Engineer: The target is a thioesterase superfamily protein from Candidatus Jorgensenbacteria: MKVVVDGSDIDEYCHKNYKAYPRLFEPAQDAFMNERGIGFAAIEQLFGLRSPVKLMEVAYHQELREGDEVEITTEVSVGNTSITYYQAATKDGVVAAEMKLVVVLTTSEGPARIPDEIRAKLK

The starting binder is this nanobody, numbered sequentially along the chain: QVQLVESGGGLVQAGGSLKVSCAASGRSFSNYEFAWFRQAPGKEREFVSGITLLGLAFYADSVKGRFTISRDNTKNTVSLQMDSLKPEDTAVYYCAAAYPGGGRIDRPEDYAYWGQGTQVTVSS

Predicted starting complex, target first:
């Protein structure tokens, strides 16, 4: 997924502050899941599951600036109750930043096993 | 500083599988990104696969779907599982390491540390 770094959202934080990077990666997460029919809303409506974030790791290797063209690469792995996103923002073949995001599927009683239908769509 | 030692190369029939491994010695294995490169006779060294600090894998188009790179930060190893091998996969396979962000993941000149290589030969 190609993205041009936007000064309105990124320049303020990515130039000086680490907090803007999760917003850089989020559209690619949504696109990955929506392409497979298992976006956040579909998971909740079809299976009655919520998807809170359990863990987020971000690594910053090179600054990103307004106007930079980046490729967002997204891979997903599936655990027993978790979905893990592995993402990188690549500028000119250099991995400038990367994120690992662990999401746990839950009910009101705690973590829930990932339904087989969801597991199959993430292969 | 890191030292890299490859193992697991050998002769295999076309369609077969082989796993090569790269053992890293020294401190701070978890601070590096790693890649596998290969060099066939008469050709330049080419990118095969890379793995980022947080574990995202990259693949050359010629090996996508057949090869799987992994890293194990507890054993300080990087592995390349090679399935559905073809004669054109015959090459010396090199493990390489670099600090992230200093260069391209797919350029051999951007890697500071190299193993001595392991031969993989795929017979038809």
């Amino acid at each position: 997924m190609k993205v041009v770094v936007d000064g309105s959202d990124i320049d303020e934080y990515c130039h000086k502050n680490y907090k803007a990077y999760p917003r850089l990666f989020e559209p690619a997460q949504d696109a990955f899941m929506n392409e497979r029919g298992i976006g956040f809303a579909a998971i909740e409506q079809l299976f009655g599951l919520r998807s809170p974030v359990k863990l987020m790791e971000v690594a910053y290797h090179q600054e990103l600036r307004e106007g930079d063209e980046v490729e967002i690469t997204t891979e997903v792995s599936v655990g027993n109750t978790s979905i893990t996103y592995y993402q990188a923002a690549t500028k000119d073949g250099v991995v400038a930043a990367e994120m690992k995001l662990v999401v746990v599927l839950t009910t009101s009683e705690g973590p829930a096993r990932i339904p087989d239908e969801i597991r199959a769509k993430l292969k | 500083q890191v030292q890299l030692v490859e193992s697991g190369g050998g002769l295999v029939q076309a369609g077969g599988s082989l796993k090569v491994s790269c053992a890293a010695s020294g401190r701070s294995f978890s601070n590096y990104e790693f890649a596998w490169f290969r060099q066939a006779p008469g050709k330049e060294r080419e990118f095969v696969s890379g793995i980022t600090l947080l574990g995202l894998a990259f693949y050359a188009d010629s090996v996508k779907g057949r090869f799987t790179i992994s890293r194990d930060n507890t054993k300080n190893t990087v592995s390349l599982q090679m399935d559905s091998l073809k004669p054109e996969d015959t090459a010396v396979y090199y493990c390489a390491a670099a600090y992230p962000g200093g260069g391209r993941i797919d350029r051999p000149e951007d890697y500071a540390y190299w193993g001595q290589g392991t031969q993989v030969t795929v017979s038809s």

Analyst: All structures and outcomes here are computed predictions, with no experiment to confirm them.

Engineer: What does L53Q/L56Y do in the binder's CDR2?

Analyst: It gives a far poorer predicted binder, so the starting design remains the reference, the best so far. Binder L53 rests against target H61, and binder L56 lies across target T73, E75, Y86, Q87 and A88. The variant cannot be placed reliably. Tyrosine may be too bulky there, but its effect is inseparable from the glutamine's.

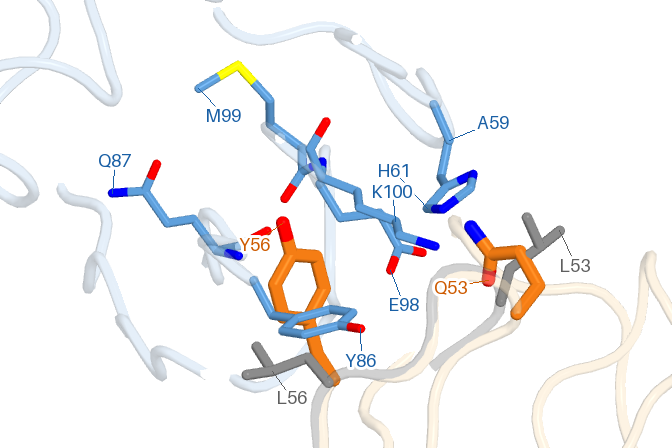
L53Q/L56Y is overlaid on the earlier pose near target H61, Y86 and E98, with old side chains gray, new ones orange and target residues blue. These views use one predicted model apiece and draw its polar contacts as dashes; some don't hold up in repeat predictions, and the text doesn't count them.

Engineer: What about L56R/R104K, spanning CDR2 and CDR3?

Analyst: Predicted binding is about the same, and the reference stays. Binder R56 gives up leucine's packing against target Q87 and A88 but gains a hydrogen bond to T73 and a salt bridge with E75. The backbone of binder A57 also bonds to target E75, while binder K104 keeps the contact with target G93. The polar gains may offset the lost packing.

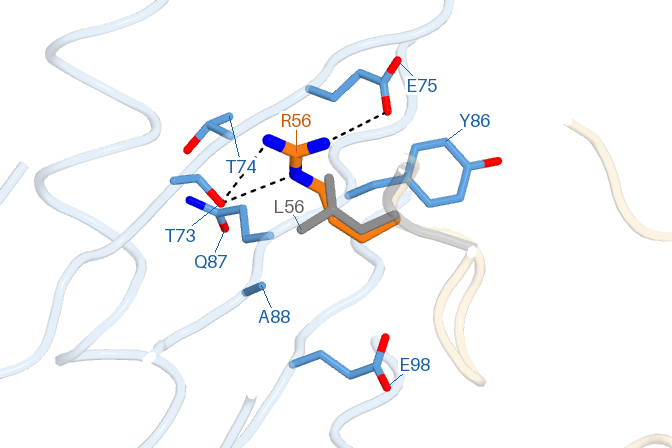
L56R is shown with target T73, E75 and Y86.

Engineer: And L56R within T52I/G55F/L56R, all in CDR2?

Analyst: That is a much poorer predicted binder and is dropped. Binder T52 touches target V95 and hydrogen-bonds to target E98, and isoleucine lacks its hydroxyl. Phenylalanine adds bulk where binder G55 only grazes target Y86 and E98. Either could hurt, though there is no dependable pose to check.

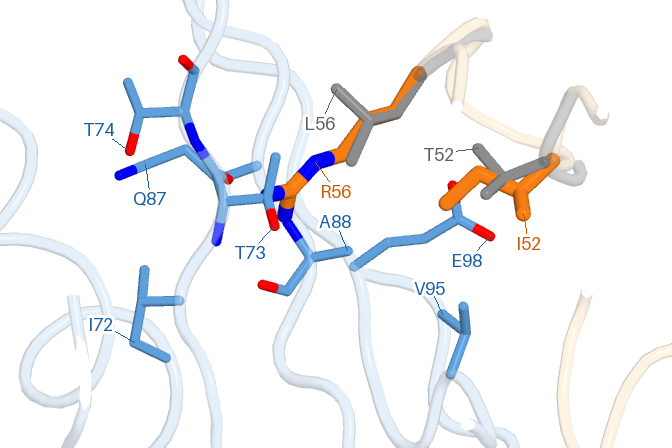
T52I and L56R are overlaid on the earlier pose beside target T73, V95 and E98.

Engineer: How does E33M/D106T, in CDR1 and CDR3, fare?

Analyst: It is a better predicted binder and becomes the reference. Neither position holds a steady contact with the target before or after, and binder F58 loses its packing against target V95, so the contacts do not explain the gain. Removing two negative charges might suit a site bearing target E75 and E98.

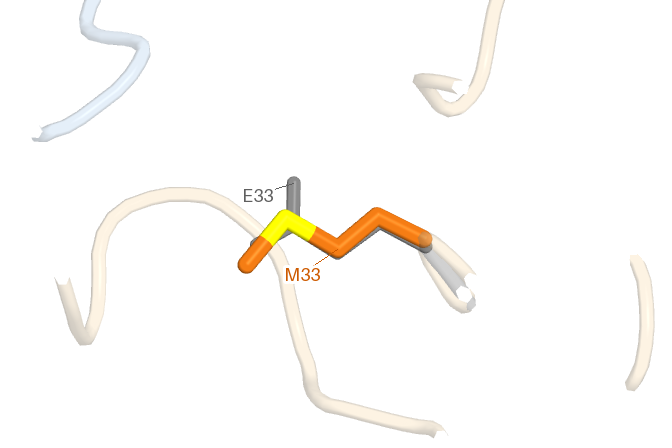
E33M is shown with no target residue close enough to draw.

Engineer: From there, what happens with L54P/P100S, in CDR2 and CDR3?

Analyst: The result is a far poorer predicted binder, and the reference holds. Binder L54 packs against target E57, V58, A59, E98 and M99, with a backbone hydrogen bond to E98, while binder P100 leans on target H61. The variant has no trustworthy placement. Proline at 54 restricts the backbone and lacks an amide hydrogen, which could disrupt that bond, though the serine may contribute.

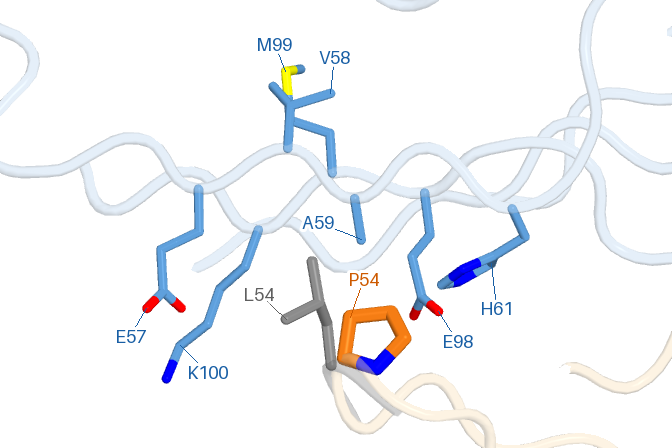
L54P is overlaid on the earlier pose among target E57, A59, E98 and M99.

Engineer: What comes of T52S/L56D?

Analyst: This too is a much poorer predicted binder and is set aside. Its binding mode is uncertain. Serine keeps a hydroxyl that could reach target E98, but aspartate replaces a hydrophobic side chain with a negative charge near target E75. Repulsion is plausible, although this step does not isolate it.

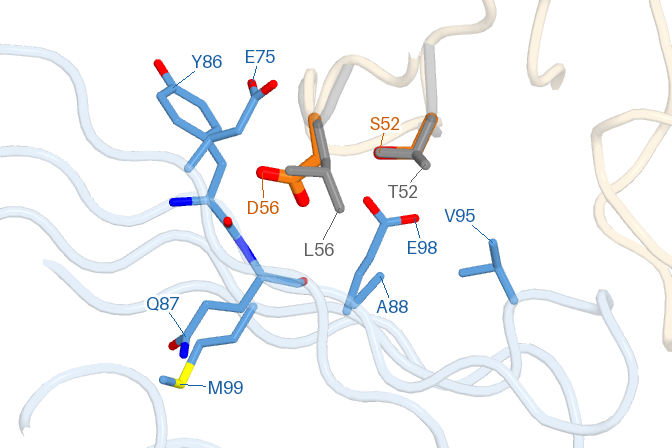
T52S/L56D is overlaid on the earlier pose near target E75, Y86 and E98.

Engineer: And two histidines, L56H/P100H?

Analyst: They make a poorer predicted binder, so neither is kept. Binder H56 retains leucine's packing partners and adds hydrogen bonds to target T73 and the backbone of Y86. Binder H100 only brushes target Y60 and H61, and binder F58 shifts from target T73 to V95. The new bonds may not repay the cost of burying a polar ring and losing proline's packing on H61.

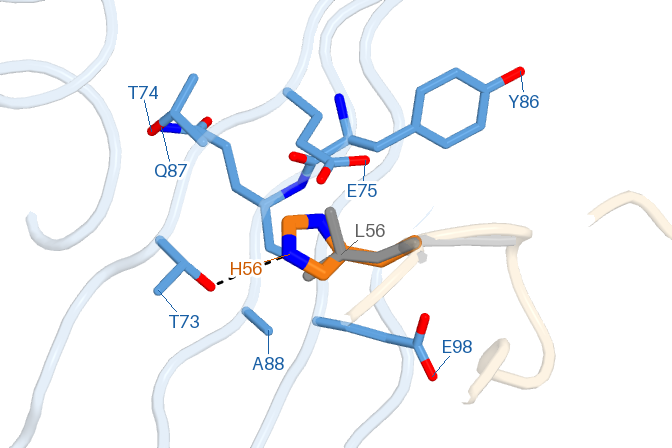
L56H is shown against target T73, E75 and Y86.

Engineer: Where does L54K/G102W, in CDR2 and CDR3, land?

Analyst: It is a far poorer predicted binder, leaving the reference in place. Lysine puts a charge where binder L54 packs across the target's strands, and tryptophan fills a spot where binder G102 just skims target V94. Without a reliable pose, lost packing and crowding both remain possible.

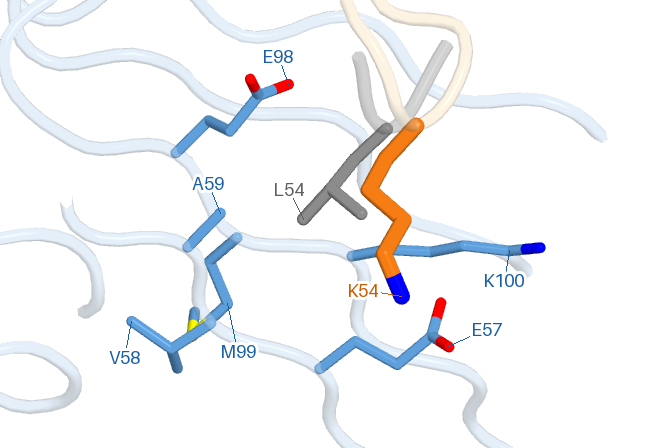
L54K is overlaid on the earlier pose by target E57, E98 and K100.

Engineer: What about L53K/Y111W, in those same loops?

Analyst: This pair is a better predicted binder and joins the reference. Binder K53 loses leucine's packing against target H61 but keeps the backbone hydrogen bond to target E98, and binder T52 and F58 regain contact with target V95. Binder position 111 has no steady contact either way. A positive charge may suit the vicinity of E98, but no salt bridge appears, and neither substitution can take sole credit.

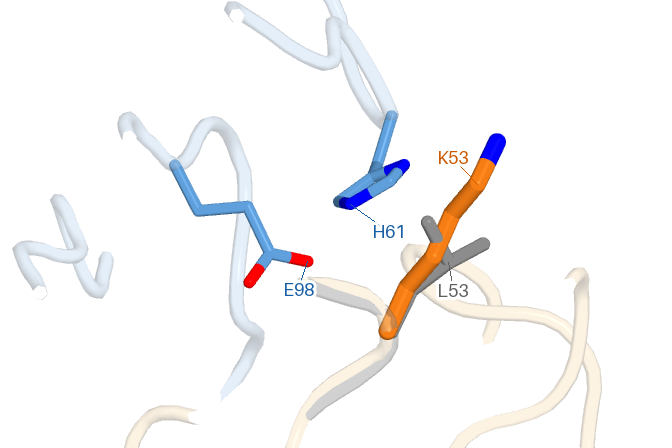
L53K is shown with target H61 and E98.

Engineer: On that background, how does L56R/F58Y do in CDR2?

Analyst: It comes out a much poorer predicted binder and is discarded. Binder R56 again bonds to target T73 and forms the salt bridge with E75. Binder F58 packs against target V95, whereas Y58 only grazes it and its neighbors. Since L56R/R104K is roughly neutral on the starting design, suspicion falls on tyrosine's added hydroxyl, though the backgrounds differ.

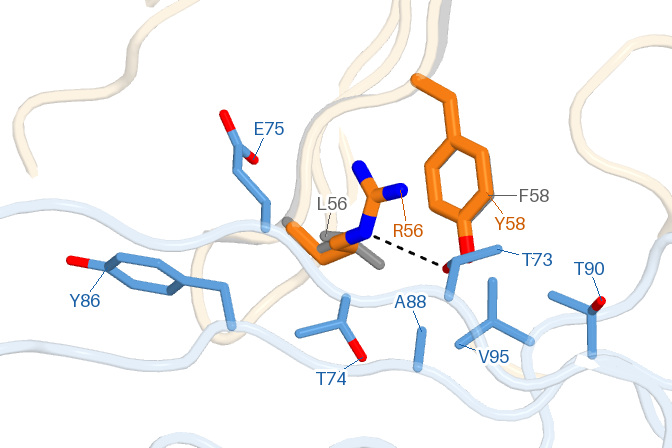
L56R/F58Y is shown near target T73, E75 and V95.

Engineer: What follows from L56I/G101H/R104D, mostly in CDR3?

Analyst: A far poorer predicted binder, so nothing carries forward. In the reference, binder R104 hydrogen-bonds to the backbone of target D92 and touches G93, which a short, acidic aspartate is unlikely to reproduce. Histidine could crowd target H61 and Q62, and isoleucine changes the shape facing target Y86. The complex is too uncertain to separate these causes.

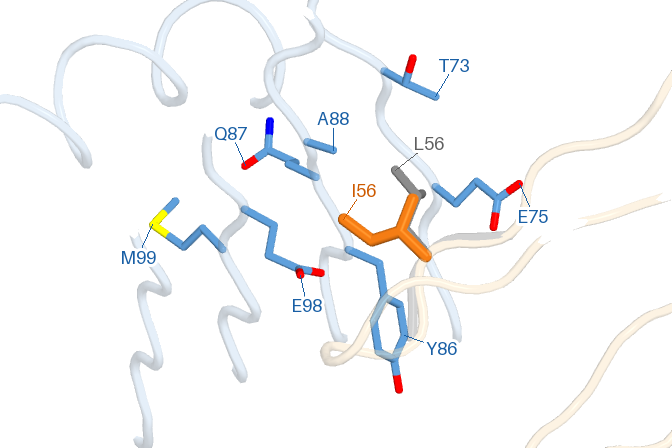
L56I is overlaid on the earlier pose beside target T73, Y86 and A88.

Engineer: And A98I/Y99R/G102R, entirely in the binder's CDR3?

Analyst: That yields a better predicted binder, the new reference. Binder positions 98 and 99 still make no steady contact, and R102, like the glycine, only brushes target V94. Elsewhere, binder G101 gains a backbone hydrogen bond to target Q62, while binder T52 loses its packing against target V95. The substitutions may work indirectly by reshaping the loop.

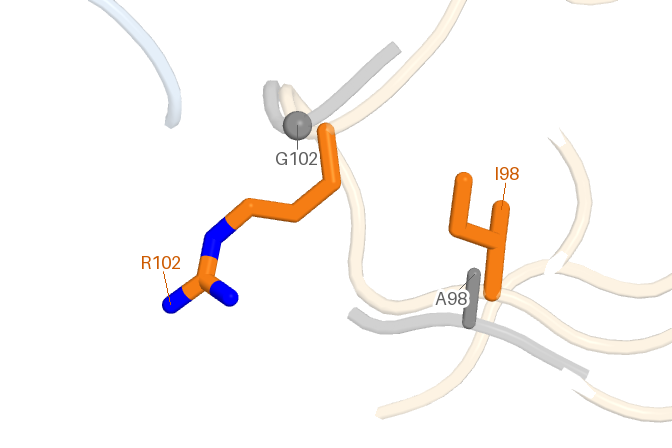
A98I and G102R are shown with no target residue near enough to draw.

Engineer: How does F58Y/G101P compare?

Analyst: It is a much poorer predicted binder, and the reference stands. Binder Y58 keeps target T73 but loses V95. Binder P101 packs against target H61 and Q62 but lacks glycine's backbone bond to Q62. Both losses could matter, and F58Y again accompanies a large drop without being isolated.

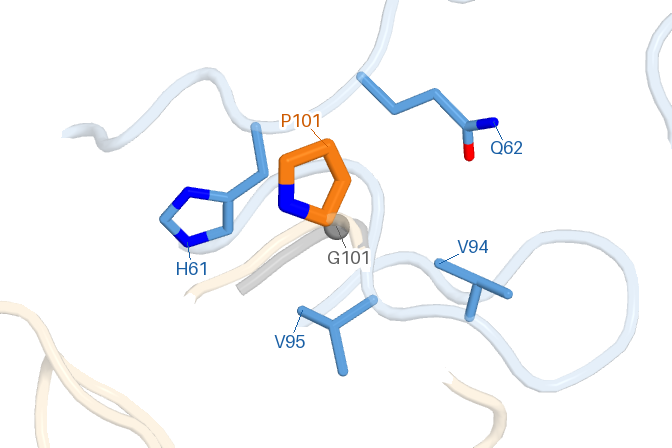
G101P is shown beside target H61 and Q62.

Engineer: What does G55L/A57N/P100N give, across CDR2 and CDR3?

Analyst: A poorer predicted binder, which is not kept. Binder L55 gains packing against target Y86, binder N57 loses alanine's light touch on target E75, and binder N100 still meets target H61. Binder L54 also picks up target V58. These contacts do not account for the decline; replacing glycine and proline may disturb the loops' preferred shapes.

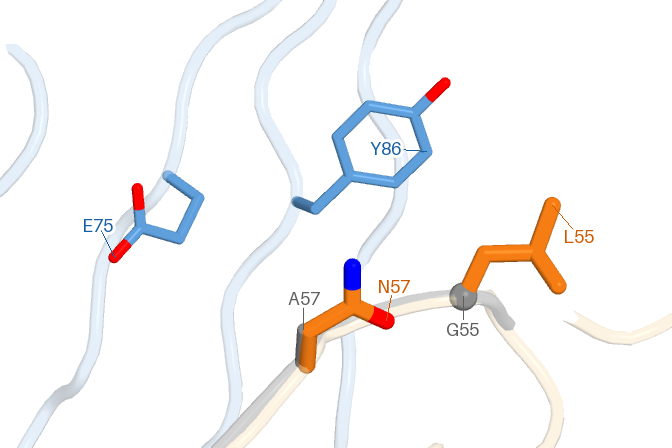
G55L and A57N are shown with target E75 and Y86.

Engineer: And the threonine pair, L54T/P100T?

Analyst: The variant is a far poorer predicted binder, so the reference is unchanged. No convincing pose emerges. Threonine is shorter and more polar than binder L54 and probably cannot cover target E57, A59, E98, M99 and K100 as well, though proline's contact with target H61 is also at stake.

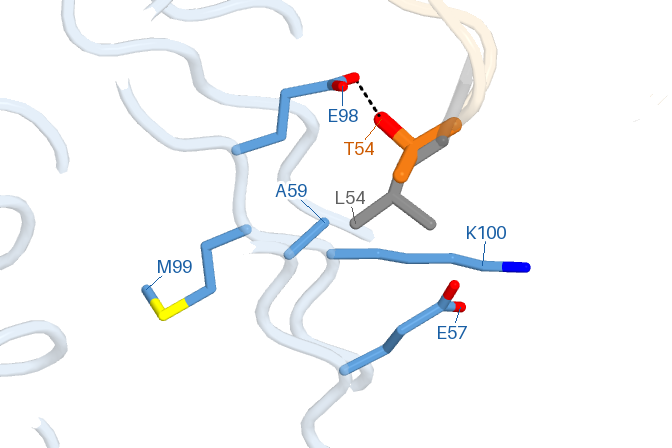
L54T is shown near target A59, E98 and M99.

Engineer: What about T52H/G101T/R102V?

Analyst: It ranks as a much poorer predicted binder and is dropped. Binder T52 hydrogen-bonds to target E98, and the backbone of binder G101 to target Q62. Bulkier histidine and less flexible threonine could upset those bonds, while valine removes a positive charge. The variant's placement is unresolved, so this is inference.

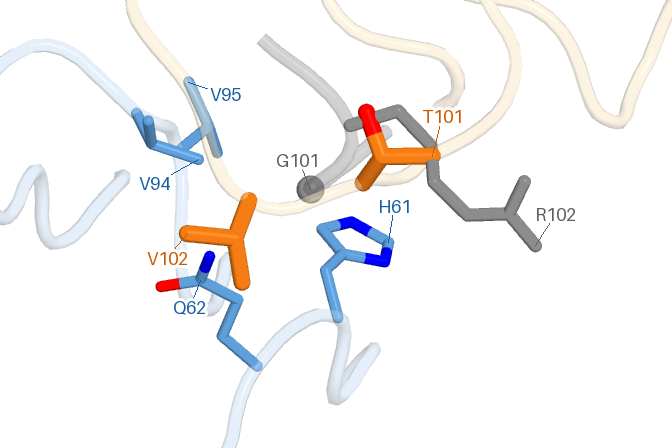
G101T and R102V are overlaid on the earlier pose near target Q62 and V94.

Engineer: Which design is best overall?

Analyst: The one carrying E33M/L53K/A98I/Y99R/G102R/D106T/Y111W, a far better predicted binder than the start: QVQLVESGGGLVQAGGSLKVSCAASGRSFSNYMFAWFRQAPGKEREFVSGITKLGLAFYADSVKGRFTISRDNTKNTVSLQMDSLKPEDTAVYYCAAIRPGRGRITRPEDWAYWGQGTQVTVSS

Its interface is confidently modelled, and binder M33 now packs against target V95. So does binder I105, which also forms a backbone-to-backbone hydrogen bond with target G93.

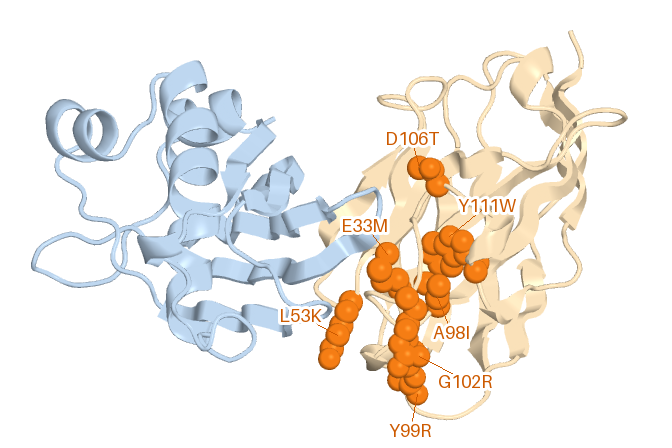
The whole final complex shows the target in pale blue and the binder in pale orange, with side chains that differ from the start as orange spheres.

Engineer: What does this target want from a binder?

Analyst: The predictions favor a CDR2 that lays hydrophobic side chains across the target's strands: leucine at 54 over target A59 and M99, leucine at 56 over target T73 and Y86, and phenylalanine at 58 against target T73 and V95. Target E98 takes hydrogen bonds from binder T52 and the backbones of K53 and L54. In CDR3, they favor proline at 100 against target H61, glycine at 101 bonding to target Q62, and R104 and I105 beside target G93.

The predicted gains come from grouped substitutions, mostly outside the main contacts, each group making the binder more positive, though charge is never isolated as the cause. The predictions disfavor combinations that replace binder T52, L54, G55, P100 or G101, put tyrosine at 58, or place an acid at 56 or 104. Extra polar bonds at 56 bring no predicted gain in any combination tried.